Mutating a minibinder against a nematode cystatin domain

A tryptophan, set beside a proline on a short helix, was the most distinctive residue of the site studied here. The target was a cystatin domain-containing protein from Rhabditomorpha, possibly a single domain of it, and the binder was a 66-residue helical miniprotein. All structures and binding outcomes below were computed, and none came from an assay.

Target sequence: MVGGHTEQDPTKKEYTDFAWKAVKGINDQASNNGPYYYVPIKVVKATTQVVAGLSTNLEVLVGESTCKKGELQAHEISASNCQAKEGGSRALYKVNIWEKPWENFEQFNVEKIRDVAANEQI

Starting binder: QTSFEQILEALLANGFDRSEIFQLAREAERKYKEEPGDYSKEEFQAYIEEFFLKELKKKKKKKKKQ

Structure prediction before any mutation:
């Protein structure tokens, strides 16, 4: 009996929006010290749970983009100005978002799960 | 905040999804802020709790009564 977790449609726009918010934290990690920003490619999985609010867990495929660090700040990148480069490095991240929508409270946590090969179908 | 947790679980169990719960919360906030007066966090939270409970009762009445 696994209580509390509900599977969600990972293609919903709200999860793509969360992925773009989370990617600033991903790019700020010391292990991500390459010259290009990572961007979200795809939300692979989404689940929700009620735990002192609403907790959303995403698995997000991210990839190296064409956007150089130093030319843009991490908060300036978006789907309109940064695209994943073909053949660039990719990784799978766990993203947790804890929300209390009636308090305007939102807390993000990100953690790398693994690297993903450029040709891996995920 | 046990009461919010119980209300959220009840909403989800009665067919409200995350998007709908957010919509209810924003609607409640909008209505609360239309009235001049105090803005205490506690009063706002109580207002939203009452708003959610009213919507839950509406949904339960539509489903069926025993």
């Amino acid at each position: 009996m696994v209580g509390g977790h509900t599977e969600q449609d990972p293609t919903k726009k709200e999860y793509t929006d969360f992925a773009w918010k989370a990617v600033k934290g991903i790019n700020d990690q010391a292990s991500n010290n390459g010259p290009y920003y990572y961007v979200p490619i795809k939300v692979v999985k989404a689940t929700t749970q009620v735990v002192a609010g609403l907790s959303t867990n995403l698995e997000v495929l991210v990839g190296e983009s064409t956007c150089k660090k130093g030319e843009l700040q991490a908060h300036e990148i978006s789907a309109s100005n940064c695209q994943a480069k073909e053949g660039g490095s990719r990784a799978l991240y766990k993203v947790n978002i804890w929300e209390k929508p009636w308090e305007n409270f939102e807390q993000f946590n990100v953690e790398k799960i693994r690297d993903v090969a450029a040709n891996e179908q995920i | 905040q046990t009461s919010f947790e119980q209300i959220l679980e009840a909403l989800l169990a009665n067919g409200f999804d995350r998007s709908e719960i957010f919509q209810l919360a924003r609607e409640a906030e909008r209505k609360y802020k239309e009235e001049p007066g105090d803005y205490s966090k506690e009063e706002f939270q109580a207002y939203i709790e009452e708003f959610f409970l009213k919507e839950l009762k509406k949904k339960k009445k539509k489903k069926k009564k025993q």

Initially, binder F4, L8, Q45 and I48 surrounded that tryptophan, target W102. The binder's first helix also lay against target V50, A52 and G53, while its second reached target E14 and E99 through R18, and target P101 through F22 and A25. Each design was made from, and compared with, the best so far, termed the working design.

1. The predicted effect of E5I+D17L+R18L on binding was a reduction. No reliable pose emerged, so the new contacts are unknown. Binder R18 had formed salt bridges with target E14 and E99, and E5 had hydrogen-bonded to the target A52 backbone. Aliphatic side chains can do neither, which may explain the loss. Binder D17 had only grazed target K12.

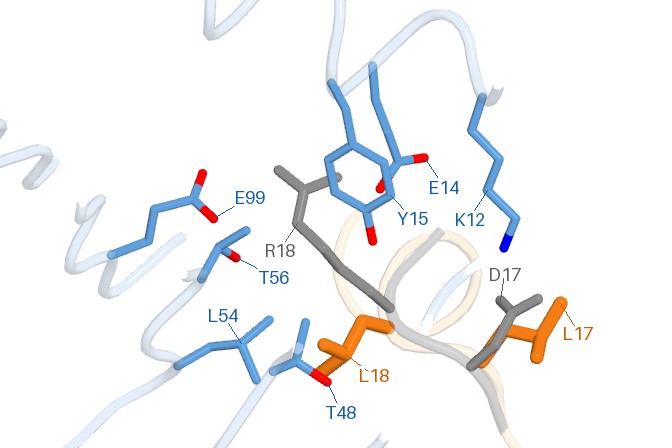
R18L and D17L laid onto the earlier pose near target K12, E14 and E99, with old side chains gray, new ones orange and target residues blue. Dashes in these pictures mark polar contacts in a single prediction; only those that persist from model to model count as bonds in the text.

2. F4M+F22V was expected to strengthen binding greatly, and became the working design. Binder M4 kept the contact with target W102, while V22 retained target P101 but gave up E99. Elsewhere, binder F44 reached W102, D17 paired with target K12, and R18 left target L54. Removing two bulky rings may have let the helices settle better, although neither mutation was tested alone.

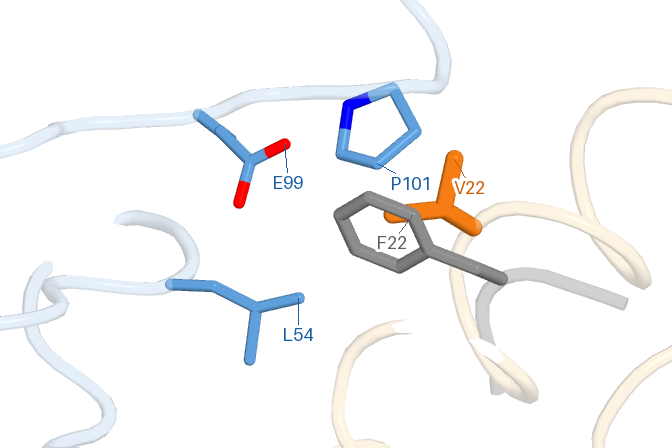
F22V with target L54, E99 and P101.

3. With L12K+Y39W, predicted affinity was essentially retained, and the working design stood. Binder L12 had scarcely reached target V50 and L54, whereas lysine hydrogen-bonded to target T6 and the backbones of G4 and T48. Loop position 39 made no lasting contact with either ring. The extra hydrogen bonds brought no evident net benefit.

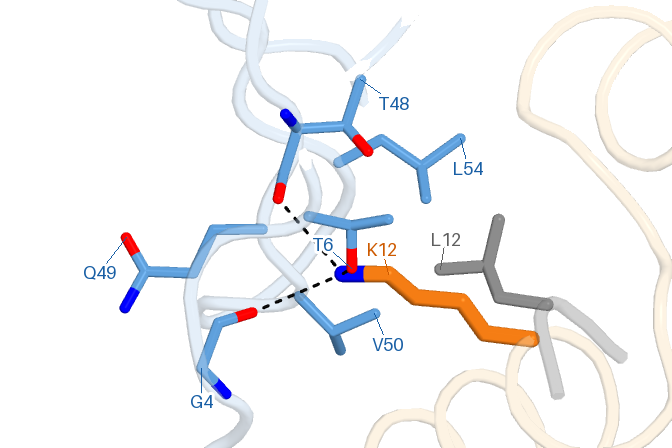
L12K with target G4, T6, T48, V50 and L54.

4. The model suggested that D17S+A25V enhanced recognition of the target, and both were carried forward. Valine extended binder position 25 from target P101 onto W102, plausibly filling space that alanine left empty. Serine gave up the salt bridge to target K12 but removed a negative charge near target E14, which gained a hydrogen bond from binder S19. These changes apparently outweighed the loss of binder R18's packing on target E99 and binder E29's hydrogen bond to target N104.

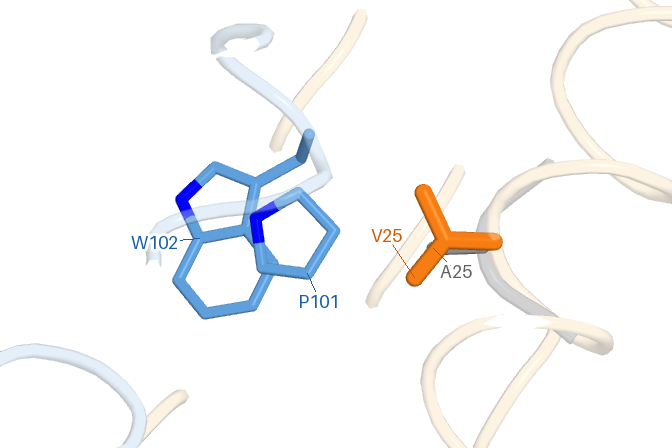
A25V with target P101 and W102.

5. E9Y+E29K amounted to a loss for predicted binding. Binder Y9 still rested on target V50, exchanging a hydrogen bond to the target G3 backbone for bonds to those of M1 and V50. Binder K29 bonded to target N104 and the P101 backbone and lay against W102, where glutamate had only brushed N104. These richer contacts did not explain the decline.

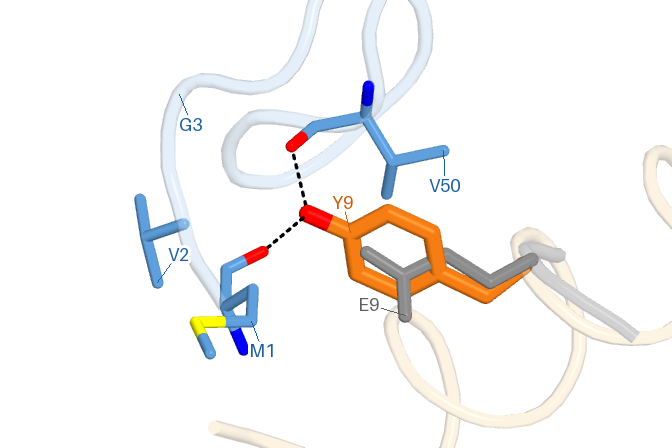
E9Y with target M1, G3 and V50.

6. The computed effect of E5D+L8I was about neutral, and neither was kept. The shorter aspartate preserved binder position 5's contacts and added a hydrogen bond to the target G53 backbone. Isoleucine at binder position 8 held target V50 and W102 but lost G53. Binder R18 regained target L54, while I48 left W102. Gains and losses may have cancelled.

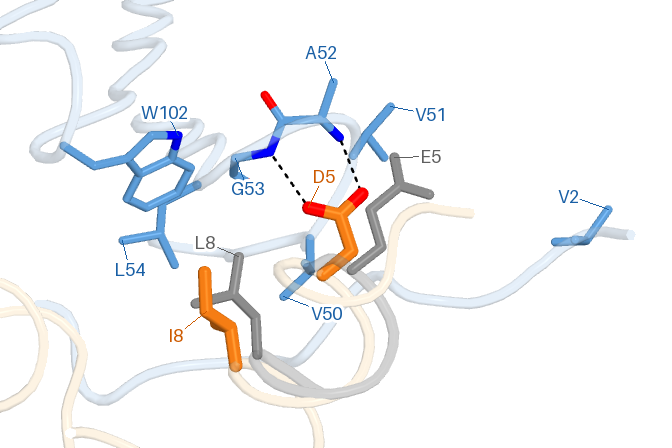
E5D and L8I with target V50, A52, G53 and W102.

7. E29G+F44S was expected to weaken binding severely. Binder F44, on the third helix, had packed against target W102, and serine made no stable contact. Glycine at binder position 29 lost only a marginal approach to target N104, but can also destabilize a helix. The missing aromatic contact seemed the likelier cause, though the two were not separated.

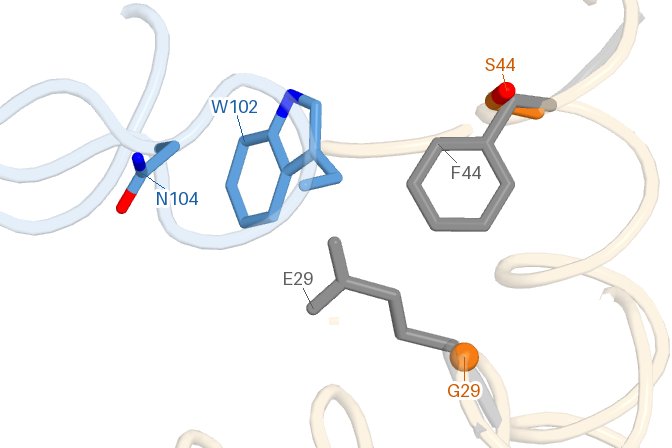
F44S and E29G with target W102 and N104.

8. With V25G+S40D, predicted affinity was sharply diminished. Binder V25 had covered target P101 and W102, whereas glycine hardly reached P101. Binder K41 also lost its salt bridge to target E103, and Q45 left W102. Loop position 40 had no steady contact before or after, which pointed to the missing valine without excluding an indirect effect of aspartate.

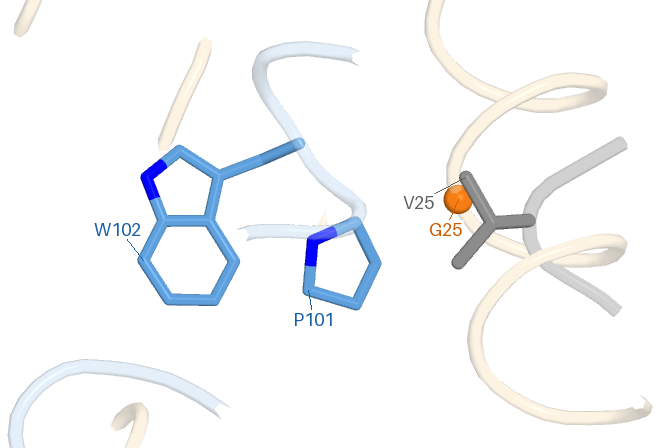
V25G with target P101 and W102.

9. The model suggested that R18K+Q45K strongly hindered recognition. No pose could be assigned with confidence. Binder R18 had bridged target E14 and E99 while lying on F18, and Q45 had rested on target W102. Lysine keeps arginine's charge but lacks its broad, flat guanidinium group, so charge alone may not have sufficed. The lysine at position 45 could also have been responsible.

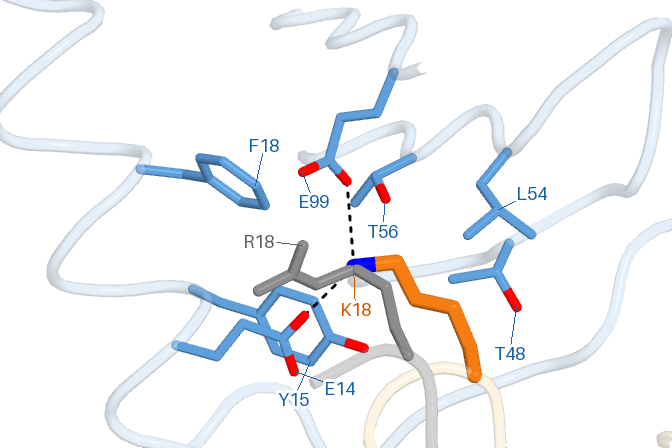
R18K with target E14, F18 and E99.

10. V25A+E29R+P36Y represented a large loss for predicted binding. Alanine at binder position 25 kept target P101 but lost W102, as did binder Q45 its hold on the tryptophan. Binder R29 merely skimmed target residues 101 to 104, and loop position 36 remained without stable contact. Thinner packing around W102 was a plausible cause, as was a loop disturbed by losing proline.

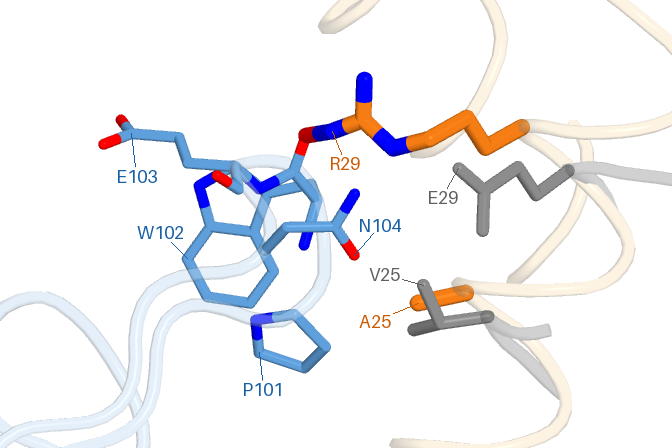
V25A and E29R with target P101, W102, E103 and N104.

11. The predicted effect of E5V+E9Q was a steep reduction in binding. Both first-helix positions still touched target V50, but valine lost target A52 and its backbone hydrogen bond, and glutamine lost the bond to the target G3 backbone. Binder I48 also left target W102. Nonpolar contact with V50 appeared insufficient without these polar anchors.

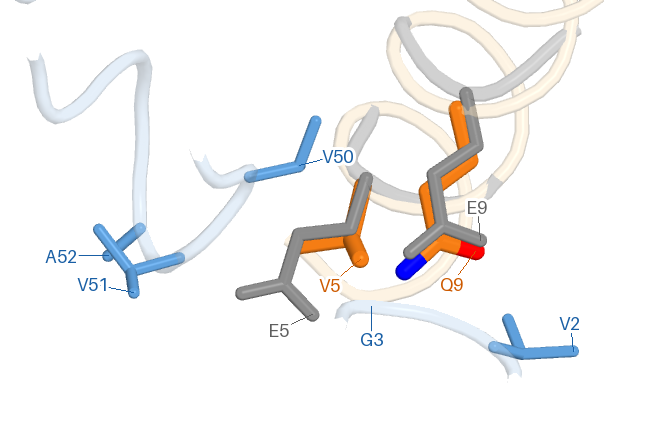
E5V and E9Q with target G3, V50 and A52.

12. L8D+F44H+Q45M was expected to weaken binding greatly. The complex could not be modelled reliably. All three original binder residues had touched target W102, with L8 also contacting V50 and G53. Burying aspartate in this nonpolar setting would be costly, and histidine is more polar than phenylalanine, but the individual contributions remained unresolved.

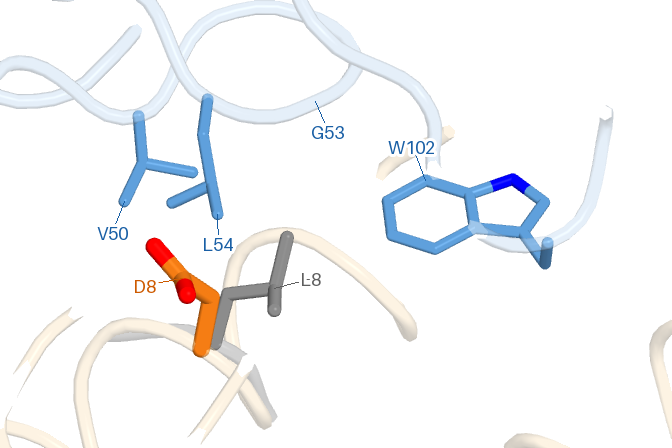
L8D laid onto the earlier pose beside target V50, G53, L54 and W102.

13. With L8I+E9W+R18Y, predicted affinity was much diminished. Again there was no dependable pose. L8I had been tolerated alongside E5D in design 6, directing suspicion to the aromatic replacements. Tyrosine could not reproduce binder R18's salt bridges to target E14 and E99, and tryptophan replaced the carboxylate with which binder E9 had bound the target G3 backbone.

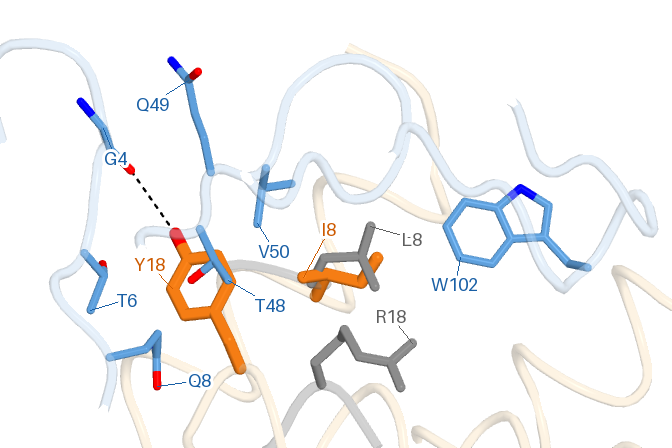
R18Y and L8I with target T6, Q8, T48, V50 and W102.

14. The model suggested that M4W+E5Y markedly hindered recognition. Binder W4 still met target W102, and Y5 lay on target V50 and A52, but the backbone hydrogen bond disappeared and binder L8 lost target G53. New packing by binder L12, R18 and V22 did not compensate. Two large rings may have displaced the first helix.

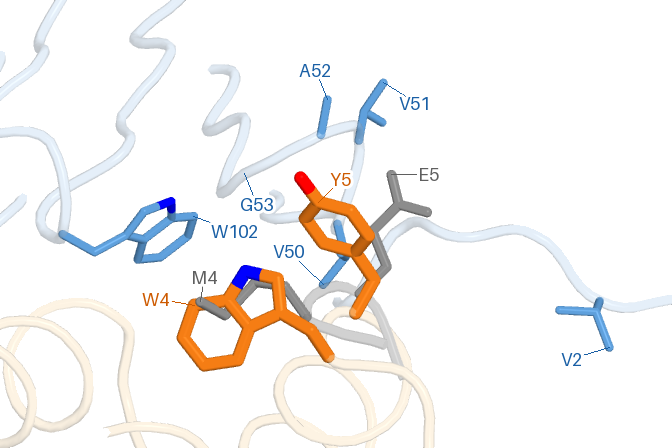
E5Y and M4W with target V50, A52, G53 and W102.

15. L11M+K54R made little difference to predicted binding and was not retained. Neither binder position, on the first and third helices respectively, engaged the target steadily before or after these conservative changes. Binder K41 lost target E103 and I48 lost target W102, suggesting that those contacts were dispensable.

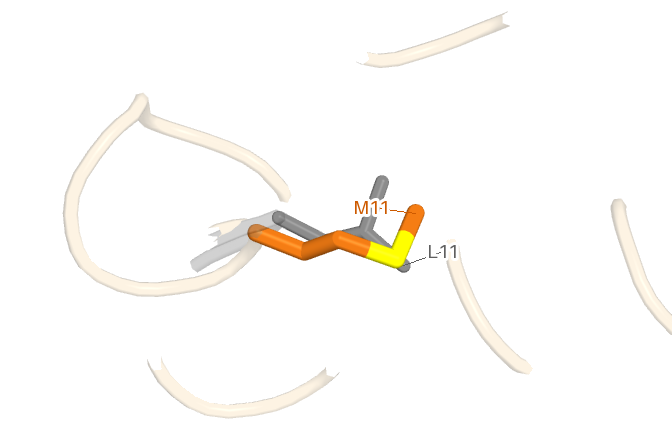
L11M, with no target residue near enough to be drawn.

16. The computed effect of E5D+Q45E+F51V was an improvement, giving a new working design. Binder D5 again bonded to the backbones of both target A52 and G53. Binder E45 stayed on target W102, despite approaching the like charge of E103, and position 51 remained out of contact. Binder E29 regained its hydrogen bond to target N104, while I48 left W102. Since E5D had been part of a neutral pair, the gain could not be assigned to it alone.

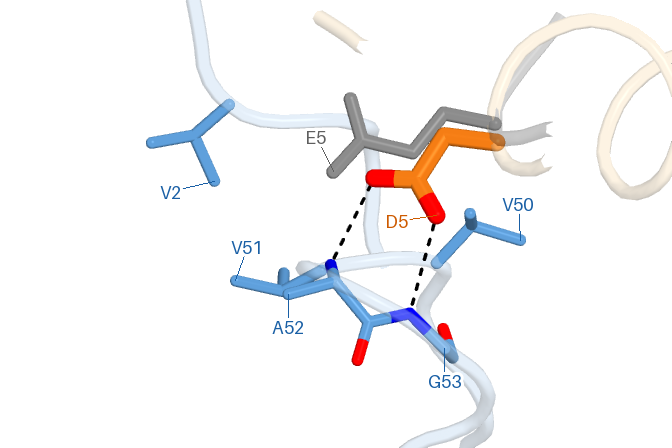
E5D with target V50, A52 and G53.

17. V25A+E29R was expected to weaken binding and was not adopted. Binder A25 again kept only target P101, and R29 traded the hydrogen bond to target N104 for simple packing. Binder E45 left target W102 and K41 stopped packing on E103, although V22 and I48 gained contacts. The decline agreed with design 10, now without P36Y, but was smaller and arose on a different background.

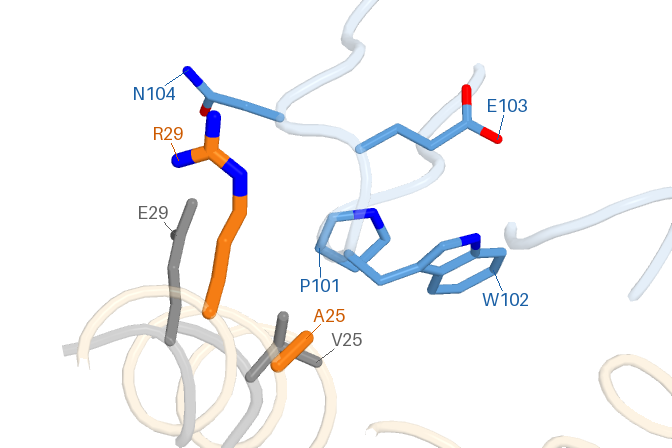
V25A and E29R with target P101, W102, E103 and N104.

The best overall was design 16, carrying F4M+E5D+D17S+F22V+A25V+Q45E+F51V. Its interface was modelled with confidence, and its predicted binding far exceeded that of the starting binder.

Final binder: QTSMDQILEALLANGFSRSEIVQLVREAERKYKEEPGDYSKEEFEAYIEEVFLKELKKKKKKKKKQ

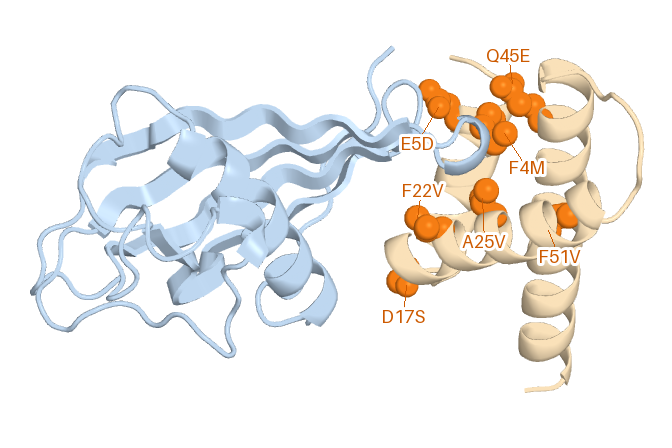
The final complex, with the target pale blue, the binder pale orange and side chains that differ from the start as orange spheres.

Taken together, the predictions favored enclosing target W102 with nonpolar side chains from all three binder helices: methionine at position 4, leucine or possibly isoleucine at 8, valine at 25, which also covered target P101, and phenylalanine at 44. Two polar anchors flanked this core. An acidic residue at binder position 5 bonded to the target backbone at A52, with aspartate also reaching G53, and arginine at 18 paired with target E14 and E99. At the margins, the preferred design had glutamate at 9 and 29, valine at 22 and serine at 17.

Because mutations always came in groups, these preferences remain inferences. The predictions disfavored designs that replaced R18, shrank V25, made positions 8 or 44 polar, put nonpolar or aromatic residues at 5, or placed large rings at 4 and 9. Additional peripheral hydrogen bonds did not by themselves ensure better predicted binding.